# An antibody Fv against a Streptomyces NTF2 family protein

The starting design was an antibody Fv that lay across the strands of a Streptomyces nuclear transport factor 2 family protein and leaned on a neighbouring helix. All structures and outcomes here were computed, not measured.

Target: MTDTTDTTDTTDTTPVGVFNRCMELLLVNDIPTFLTLVHPDAVMEFPFTPPGRPRRIEGGEAVREYFMNYSRMMGTSEVTDLTVHETKDPEVLVIEFAGTSTATATGEQVDLAFVSVLRVRDGLVLHYRDYWNPLTTLALSNEALPGAEV

Starting design: VH: EVQLVQSGAEVKKPGASVKVSCKASGYSFKLYYVHWVRQAPGQGLEWIGGILPYTGKTKYRQKFQGRVTMTADTSTSTVYMELSSLRSEDTAVYYCARRPFTRIIPKGERALDVWGQGTLVTVSS VL: DVQVTQSPSSLSASVGDRVTITCRSSQSLLNGLGRNKLSWYLHKPGKAPQLLIYEASNRASGVPDRFSGSGSGTDFTLTISSLQPEDFATYYCMQDKTSLLTFGQGTKVEIK

The two are predicted to dock like this:
């Protein structure tokens, strides 16, 4: 057998290795195993979140609880491409995501794009900052931006 | 070395099925789509469908829906395409090709960057 | 469904000529990150297709600089600046913005 698994090896504790392992697990919705890769002090942030939603989730237990609903959060969305940028900080990656989804009310295709900043330490996800586009969320739910005037 | 190696040529009668294999080596098989593309004599390239091996999720061109099945065996790094109810119009060279789902900059090209050698399928009465 | 249409369907040229091939898409091929999901391939009888250009303008590894791609949104061009003997082939554009891939009908470049 000539299995050529490289960046998905469970012994690869680099940020890229951990990220690739996380993506494999999320793609098949193996959340329990994915959660073993989350640091007990992990933090998630959502800098562009609309009013009424949390901007920050602190602690590994809270982050783990958040991901227990991963499949429902994705809904009709499909990530079609993603690009990993290594940075000068060896713990930090920047990931760009592209994809598509369908707006519930109109059936219209919505182009997805978001950027994440990920810190991995000691083989575990420590900090995840998700710069998702709030206009995409409003387009999928058919809602106006808070405070917007016609 | 990154390679896709396909099974050998097939001769089939109308109404039969064919199963073509595409064995991958030299890369992270699970995180690349594998697409199937054919060229009938005198025709252009025609996309048939694709599969993401890790999930087994497939997409097929509408024309082939109901006649094509794509599967992946991650233990052998092999994708299969089975086309049933063969007609003379299905005579073609069938190619597999990979497309990255995930890429790490600077590696990888976001397109069908590596192709199999092709498998001639001839359907004749 | 996204359709892509090439022009011309065939052309005759001599070694050293500048060749241009166009590809027009029925929808914008810019994705959510502003990337043009259009690629160009070279195909010779008896050989597998070869990637030339990805994301409209990026030359694939090992492809000579005489090949270049341009365009954005719905209109794209492949240019061969000085045609070589090995460049007589059929060329295809392909969109992969959606998960339902689409090839153009092809442009055959023949020796004059």
């Amino acid at each position: 057998m000539t299995d050529t698994t490289d960046t998905t090896d469970t012994t690869d504790t680099t940020p890229v290795g951990v990220f690739n392992r996380c993506m494999e697990l999320l793609l098949v919705n193996d959340i329990p195993t994915f959660l073993t890769l989350v640091h007990p002090d992990a933090v998630m942030e959502f800098p562009f979140t609309p009013p009424g939603r949390p901007r920050r989730i602190e602690g590994g237990e809270a982050v783990r609880e958040y991901f227990m609903n991963y499949s429902r959060m994705m809904g009709t969305s499909e990530v079609t491409d993603l690009t990993v940028h290594e940075t000068k900080d060896p713990e930090v990656l920047v990931i760009e995501f592209a994809g598509t989804s369908t707006a519930t009310a109109t059936g219209e295709q919505v182009d997805l794009a978001f950027v994440s900043v990920l810190r991995v330490r000691d083989g575990l996800v420590l900090h995840y900052r998700d710069y998702w586009n709030p206009l995409t969320t409003l387009a999928l739910s058919n809602e106006a931006l808070p405070g917007a005037e016609v | 070395e990154v390679q896709l190696v396909q099974s050998g040529a097939e001769v089939k009668k109308p109404g039969a099925s064919v199963k073509v294999s595409c064995k991958a080596s030299g890369y992270s098989f699970k995180l690349y789509y594998v697409h199937w593309v054919r060229q009938a004599p005198g025709q252009g390239l025609e996309w048939i469908g694709g599969i993401l091996p890790y999930t087994g999720k497939t997409k097929y061109r509408q024309k082939f829906q109901g006649r094509v099945t794509m599967t992946a065996d991650t233990s052998t790094s092999t994708v299969y395409m089975e086309l049933s109810s063969l007609r003379s119009e299905d005579t073609a060279v069938y190619y597999c090709a990979r497309r990255p789902f995930t890429r790490i900059i600077p590696k990888g090209e976001r397109a069908l960057d590596v192709w199999g050698q092709g498998t001639l399928v001839t359907v004749s009465s | 469904d996204v359709q892509v249409t090439q022009s011309p369907s065939s052309l005759s040229a001599s070694v050293g000529d500048r060749v241009t091939i166009t590809c027009r898409s029925s929808q914008s091929l810019l994705n959510g990150l502003g990337r043009n999901k259009l690629s160009w391939y070279l195909h010779k009888p008896g050989k597998a297709p070869q990637l030339l250009i990805y994301e409209a303008s990026n030359r694939a590894s090992g492809v000579p600089d005489r090949f270049s791609g341009s365009g954005s949104g719905t209109d794209f061009t492949l240019t061969i600046s000085s045609l070589q003997p090995e460049d007589f082939a059929t060329y295809y554009c392909m969109q992969d913005k959606t998960s339902l891939l689409t090839f153009g009908q092809g442009t055959k470049v023949e020796i004059k």

Numbering is sequential along each chain; binder residues are marked VH or VL, and the rest are the target's. CDR-H3 paired its backbone with Leu82 and Val84, while positively charged binder side chains met Glu78, Asp81, Glu96 and Asp111. Each variant was made from the best design so far, the incumbent.

## 1. VH Ser28 and Leu31

We began with lysine in place of VH Ser28, which grazed Thr7, and tyrosine in place of VH Leu31, which rested against Glu24. So edited, the binder was predicted to bind about as strongly, and the incumbent stayed. Lysine reached Asp6 and Thr7, and tyrosine hydrogen-bonded to Glu24. However, the pose shifted and VH Arg99 lost its salt bridge to Asp81, perhaps cancelling the gains.

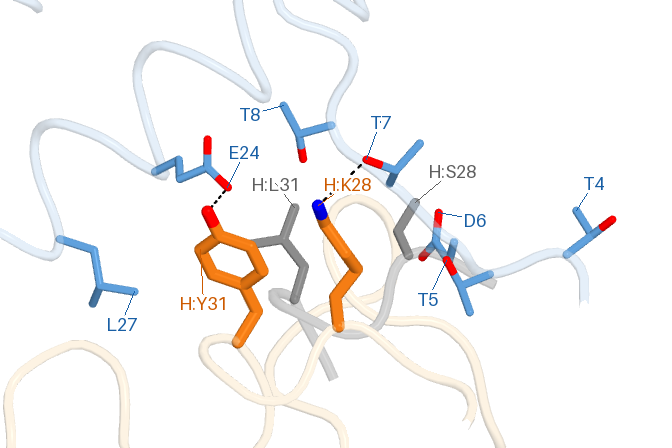
Lysine at VH 28 and tyrosine at VH 31 near Asp6, Thr7 and Glu24, with old side chains gray, new ones orange and target residues blue. These views use one predicted model apiece and draw its polar contacts as dashes; a bond that most other predictions lack is treated as absent in the text.

## 2. VL Asn31

Next came tyrosine in place of VL Asn31, which lightly touched Asp81 and Ala98. This variant was predicted to be sharply affinity-lowering and was dropped. No reliable pose emerged, so crowding by the ring is only a guess.

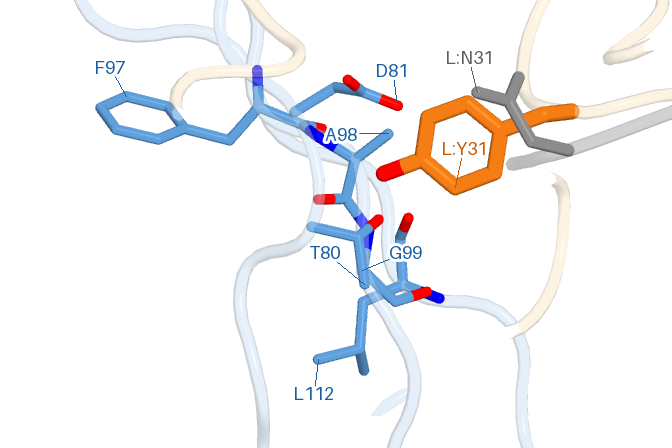
Tyrosine at VL 31, laid onto the earlier pose near Asp81 and Ala98.

## 3. VH Phe101 and Ile104

This variant put leucine in place of VH Phe101, which contacted Leu27, Thr80 and Leu82, and valine in place of VH Ile104, which contacted Val16 and Val84. Introducing both greatly raised predicted affinity, making a new incumbent. Leucine gave up Leu27 but kept the rest, including the backbone bond to Leu82, while valine met Glu86. VH Lys30 and VH Leu31 gained contacts on the helix. Smaller side chains may have seated the loop better, though neither mutation was tested alone.

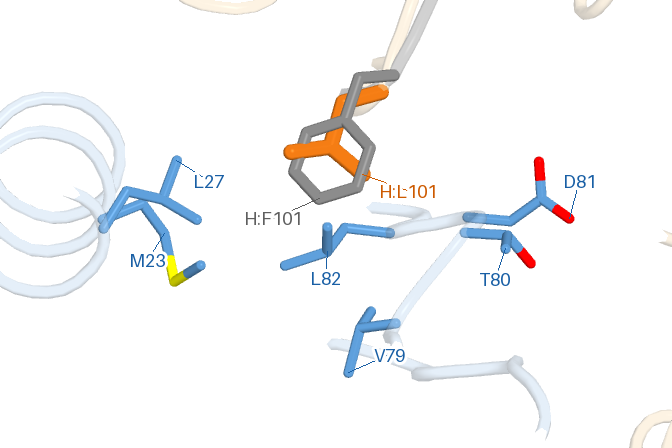
Leucine at VH 101 beside Leu27, Thr80 and Leu82.

## 4. VH Arg110

Then came lysine in place of VH Arg110, which formed a salt bridge with Asp81 and hydrogen bonds with Thr83 and the Leu82 backbone. The change hurt predicted binding and was discarded. Lysine kept the bridge but lost the hydrogen bonds, suggesting that arginine's branched tip mattered beyond its charge.

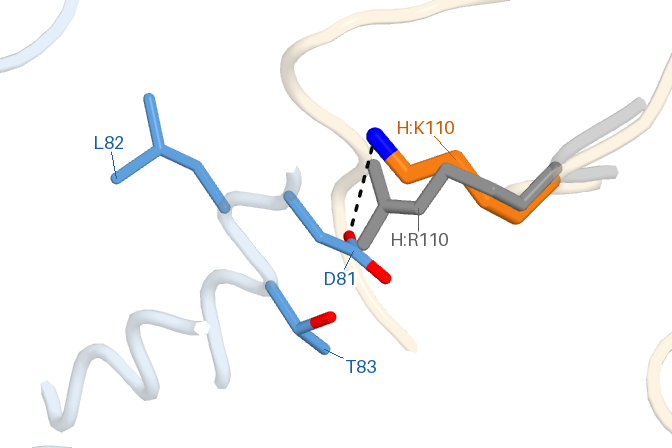
Lysine at VH 110 with Asp81, Leu82 and Thr83.

## 5. VH Gly26

Tyrosine went in place of VH Gly26, which just brushed Thr5. What it produced was essentially unaltered predicted binding, so glycine stayed. The ring found no lasting partner, probably because this position lay outside the main interface.

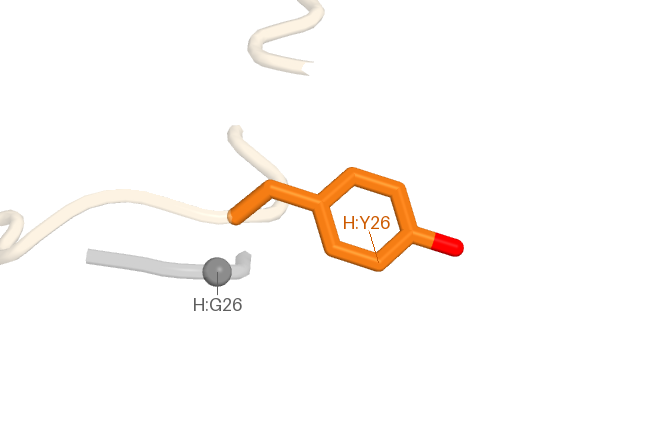
Tyrosine at VH 26, with no target residue near enough to draw.

## 6. VH Thr102 and Val104

Here phenylalanine stood in place of both VH Thr102, which touched Leu82, and VH Val104, which touched Glu86. Predicted affinity declined steeply from the incumbent, which remained. The first ring met Met23 and Leu82, the second Asn20 and Val84, but VH Arg99 lost its Asp81 bridge and VH Leu101 left Thr80. The combined bulk may have unseated the loop.

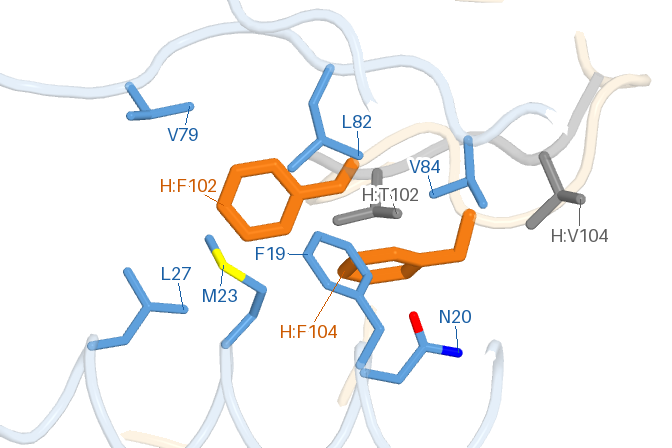
Phenylalanines at VH 102 and 104 among Asn20, Met23, Leu82 and Val84.

## 7. VL Leu33

Tryptophan went in place of VL Leu33, which lay against Glu96, Ala98 and Ala113. With this mutation, the binder was expected to bind about as strongly, and leucine stayed. Tryptophan added Phe114, Val115 and a hydrogen bond to the Phe97 backbone, possibly offset by lost VH packing at Glu24 and Thr83.

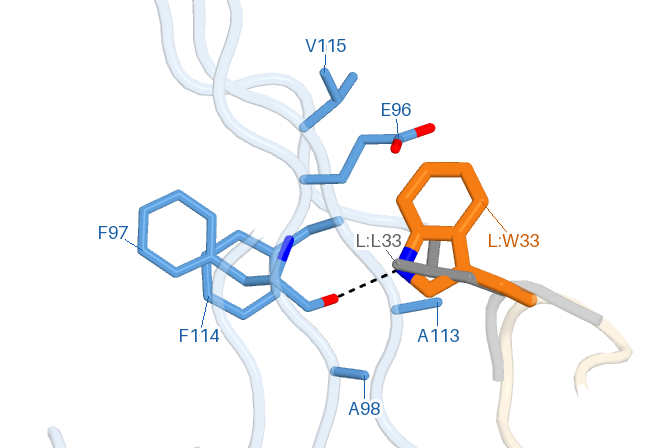
Tryptophan at VL 33 near Glu96, Phe97, Ala113 and Val115.

## 8. VL Lys97

The next mutation was asparagine in place of VL Lys97, the salt-bridge partner of Asp111. The variant was modelled as strongly affinity-lowering and was set aside. Asparagine held no steady target contact, and VH packing at Glu24 and Leu82 also disappeared. A short, neutral side chain apparently could not replace the charge pair.

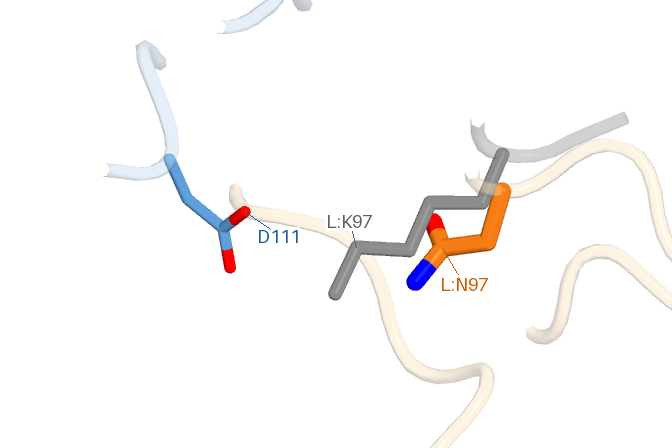
Asparagine at VL 97 with Asp111.

## 9. VH Arg99 and VL Gly32

This variant had threonine in place of VH Arg99, which bonded to Asp81 and the Thr80 backbone, and methionine in place of VL Gly32, which skimmed Asp111, Leu112 and Ala113. Introducing the pair lowered predicted affinity, and neither was kept. Methionine settled against those same neighbours, but threonine lost steady contact, and VH Leu101 lost its backbone bond to Leu82. Those losses plausibly outweighed the added packing.

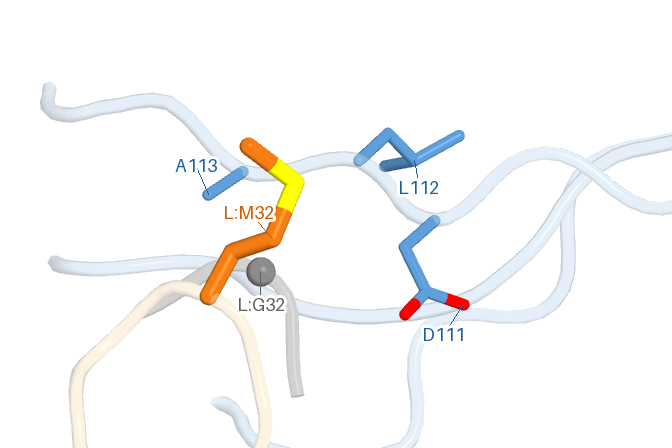
Methionine at VL 32 beside Asp111, Leu112 and Ala113.

## 10. VH Leu31 and VL Lys37

Histidine went in place of VH Leu31, now against Asn20 and Glu24, and glutamate in place of VL Lys37, which paired with Asp81. The change hurt modelled binding, and the incumbent stood. Histidine hydrogen-bonded to Glu24, glutamate brought negative charge close to Asp81, and the pose shifted, with VH Arg99 losing its bonds. Repulsion was a likely contributor, though it was not isolated.

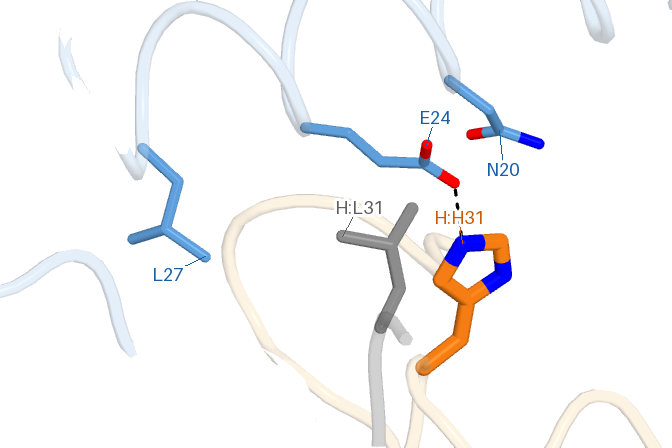
Histidine at VH 31 near Asn20, Glu24 and Leu27.

## 11. VH Leu31

Glutamine in place of VH Leu31 altered the same contact with Asn20 and Glu24, with no accompanying mutation. What it produced was weaker predicted binding, so leucine stayed. Glutamine scarcely reached Asn20, the pose moved, and VH Lys30 left Glu24. The position seemed to need a side chain that packed against the helix, as leucine and tyrosine had.

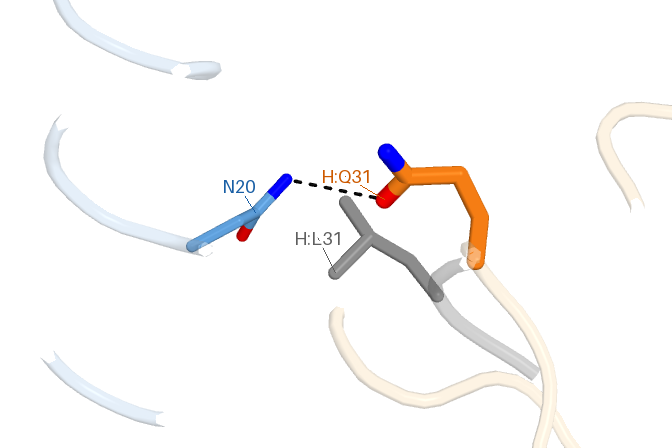
Glutamine at VH 31 near Asn20, with the old binder laid onto the new pose.

## 12. VH Ile105

Proline went in place of VH Ile105, which touched Thr83 and His85 and shared a backbone hydrogen bond with Val84. Predicted affinity showed no real departure from the incumbent, which was retained. Proline, lacking a backbone amide hydrogen, kept only the Thr83 contact. The contacts did not explain why this cost so little.

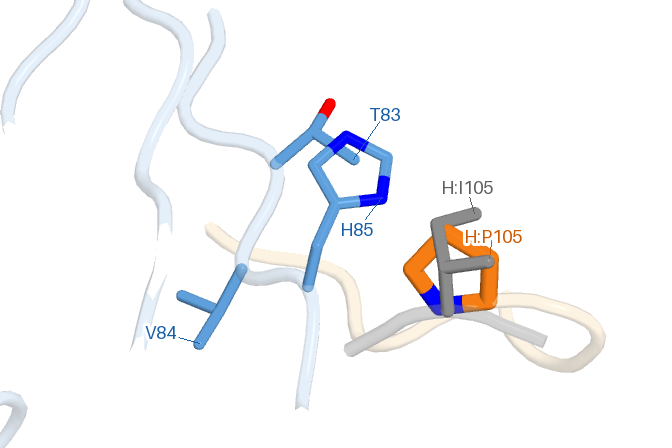
Proline at VH 105 beside Thr83, Val84 and His85.

## 13. VH Ile105 and VL Leu33

This variant combined tryptophan in place of VH Ile105, along Thr83 to His85, with valine in place of VL Leu33, over Glu96, Ala98 and Ala113. So edited, the binder was predicted to bind more strongly and became the incumbent. Tryptophan preserved isoleucine's contacts, including the backbone bond, while valine touched only Ala98. The broad ring may have covered the strand better, but the credit could not be divided.

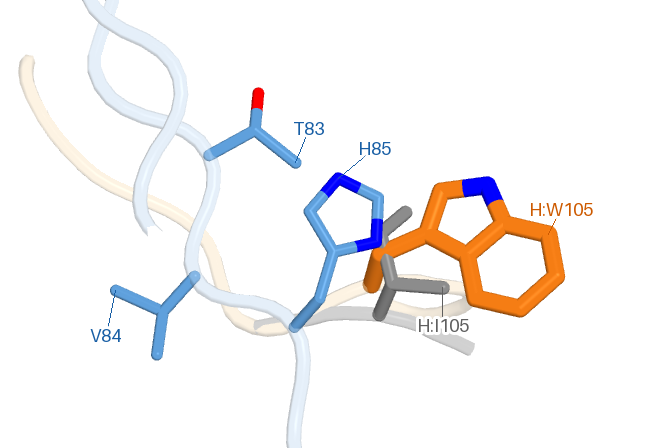
Tryptophan at VH 105 beside Thr83, Val84 and His85.

## 14. VH Tyr54

Valine went in place of VH Tyr54, which leaned on Glu24 and Val28. The variant was predicted to be affinity-enhancing and was carried forward. Valine kept Glu24 and exchanged Val28 for Leu27, suggesting that a compact hydrophobic group fitted this helix more snugly.

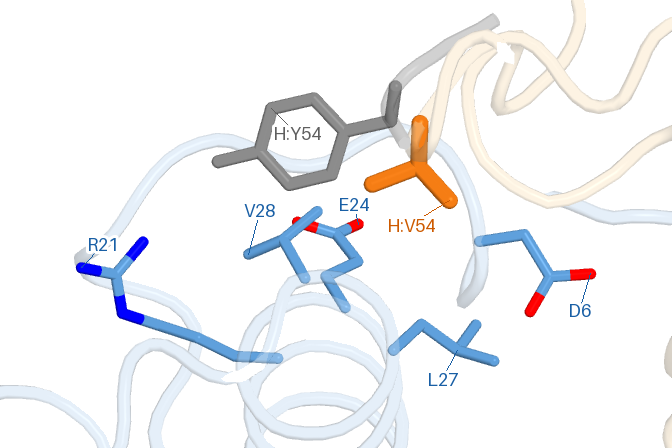
Valine at VH 54 near Glu24, Leu27 and Val28.

## What this target wanted

The best design carried VH Val54, VH Leu101, VH Val104, VH Trp105 and VL Val33, and its predicted binding far surpassed that of the start.

Final design: VH: EVQLVQSGAEVKKPGASVKVSCKASGYSFKLYYVHWVRQAPGQGLEWIGGILPVTGKTKYRQKFQGRVTMTADTSTSTVYMELSSLRSEDTAVYYCARRPLTRVWPKGERALDVWGQGTLVTVSS VL: DVQVTQSPSSLSASVGDRVTITCRSSQSLLNGVGRNKLSWYLHKPGKAPQLLIYEASNRASGVPDRFSGSGSGTDFTLTISSLQPEDFATYYCMQDKTSLLTFGQGTKVEIK

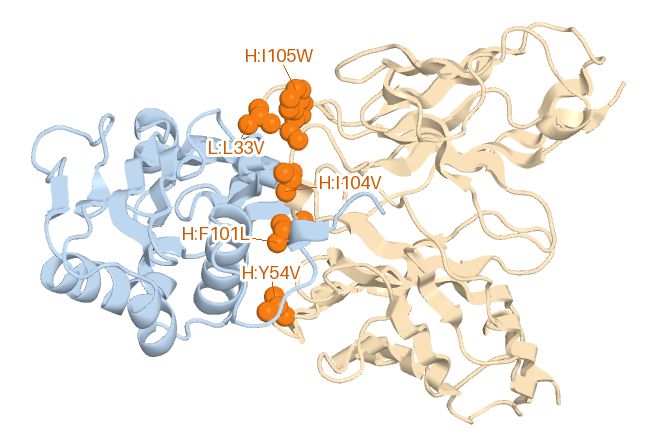
The final complex, with the target pale blue, the binder pale orange and the changed side chains as orange spheres.

The predictions favored a CDR-H3 whose backbone paired with Leu82 and Val84 through VH 101, 103 and 105, supported by positive charges. VH Arg99, VH Arg110 and VL Lys37 surrounded Asp81, with arginine preferred to lysine at VH 110, and VL Lys97 met Asp111. The bridges from VH Lys59 to Glu78 and VL Arg35 to Glu96 persisted but went untested.

They also favored modest hydrophobic side chains: leucine at VH 31 and valine at VH 54 against the helix, and leucine with valine at VH 101 and 104. Tryptophan suited VH 105 alongside valine at VL 33. They argued against tyrosine at VL 31, paired aromatic rings at VH 102 and 104, and variants that stripped positive charge from around Asp81 or Asp111. Extra contacts alone did not reliably improve predicted binding.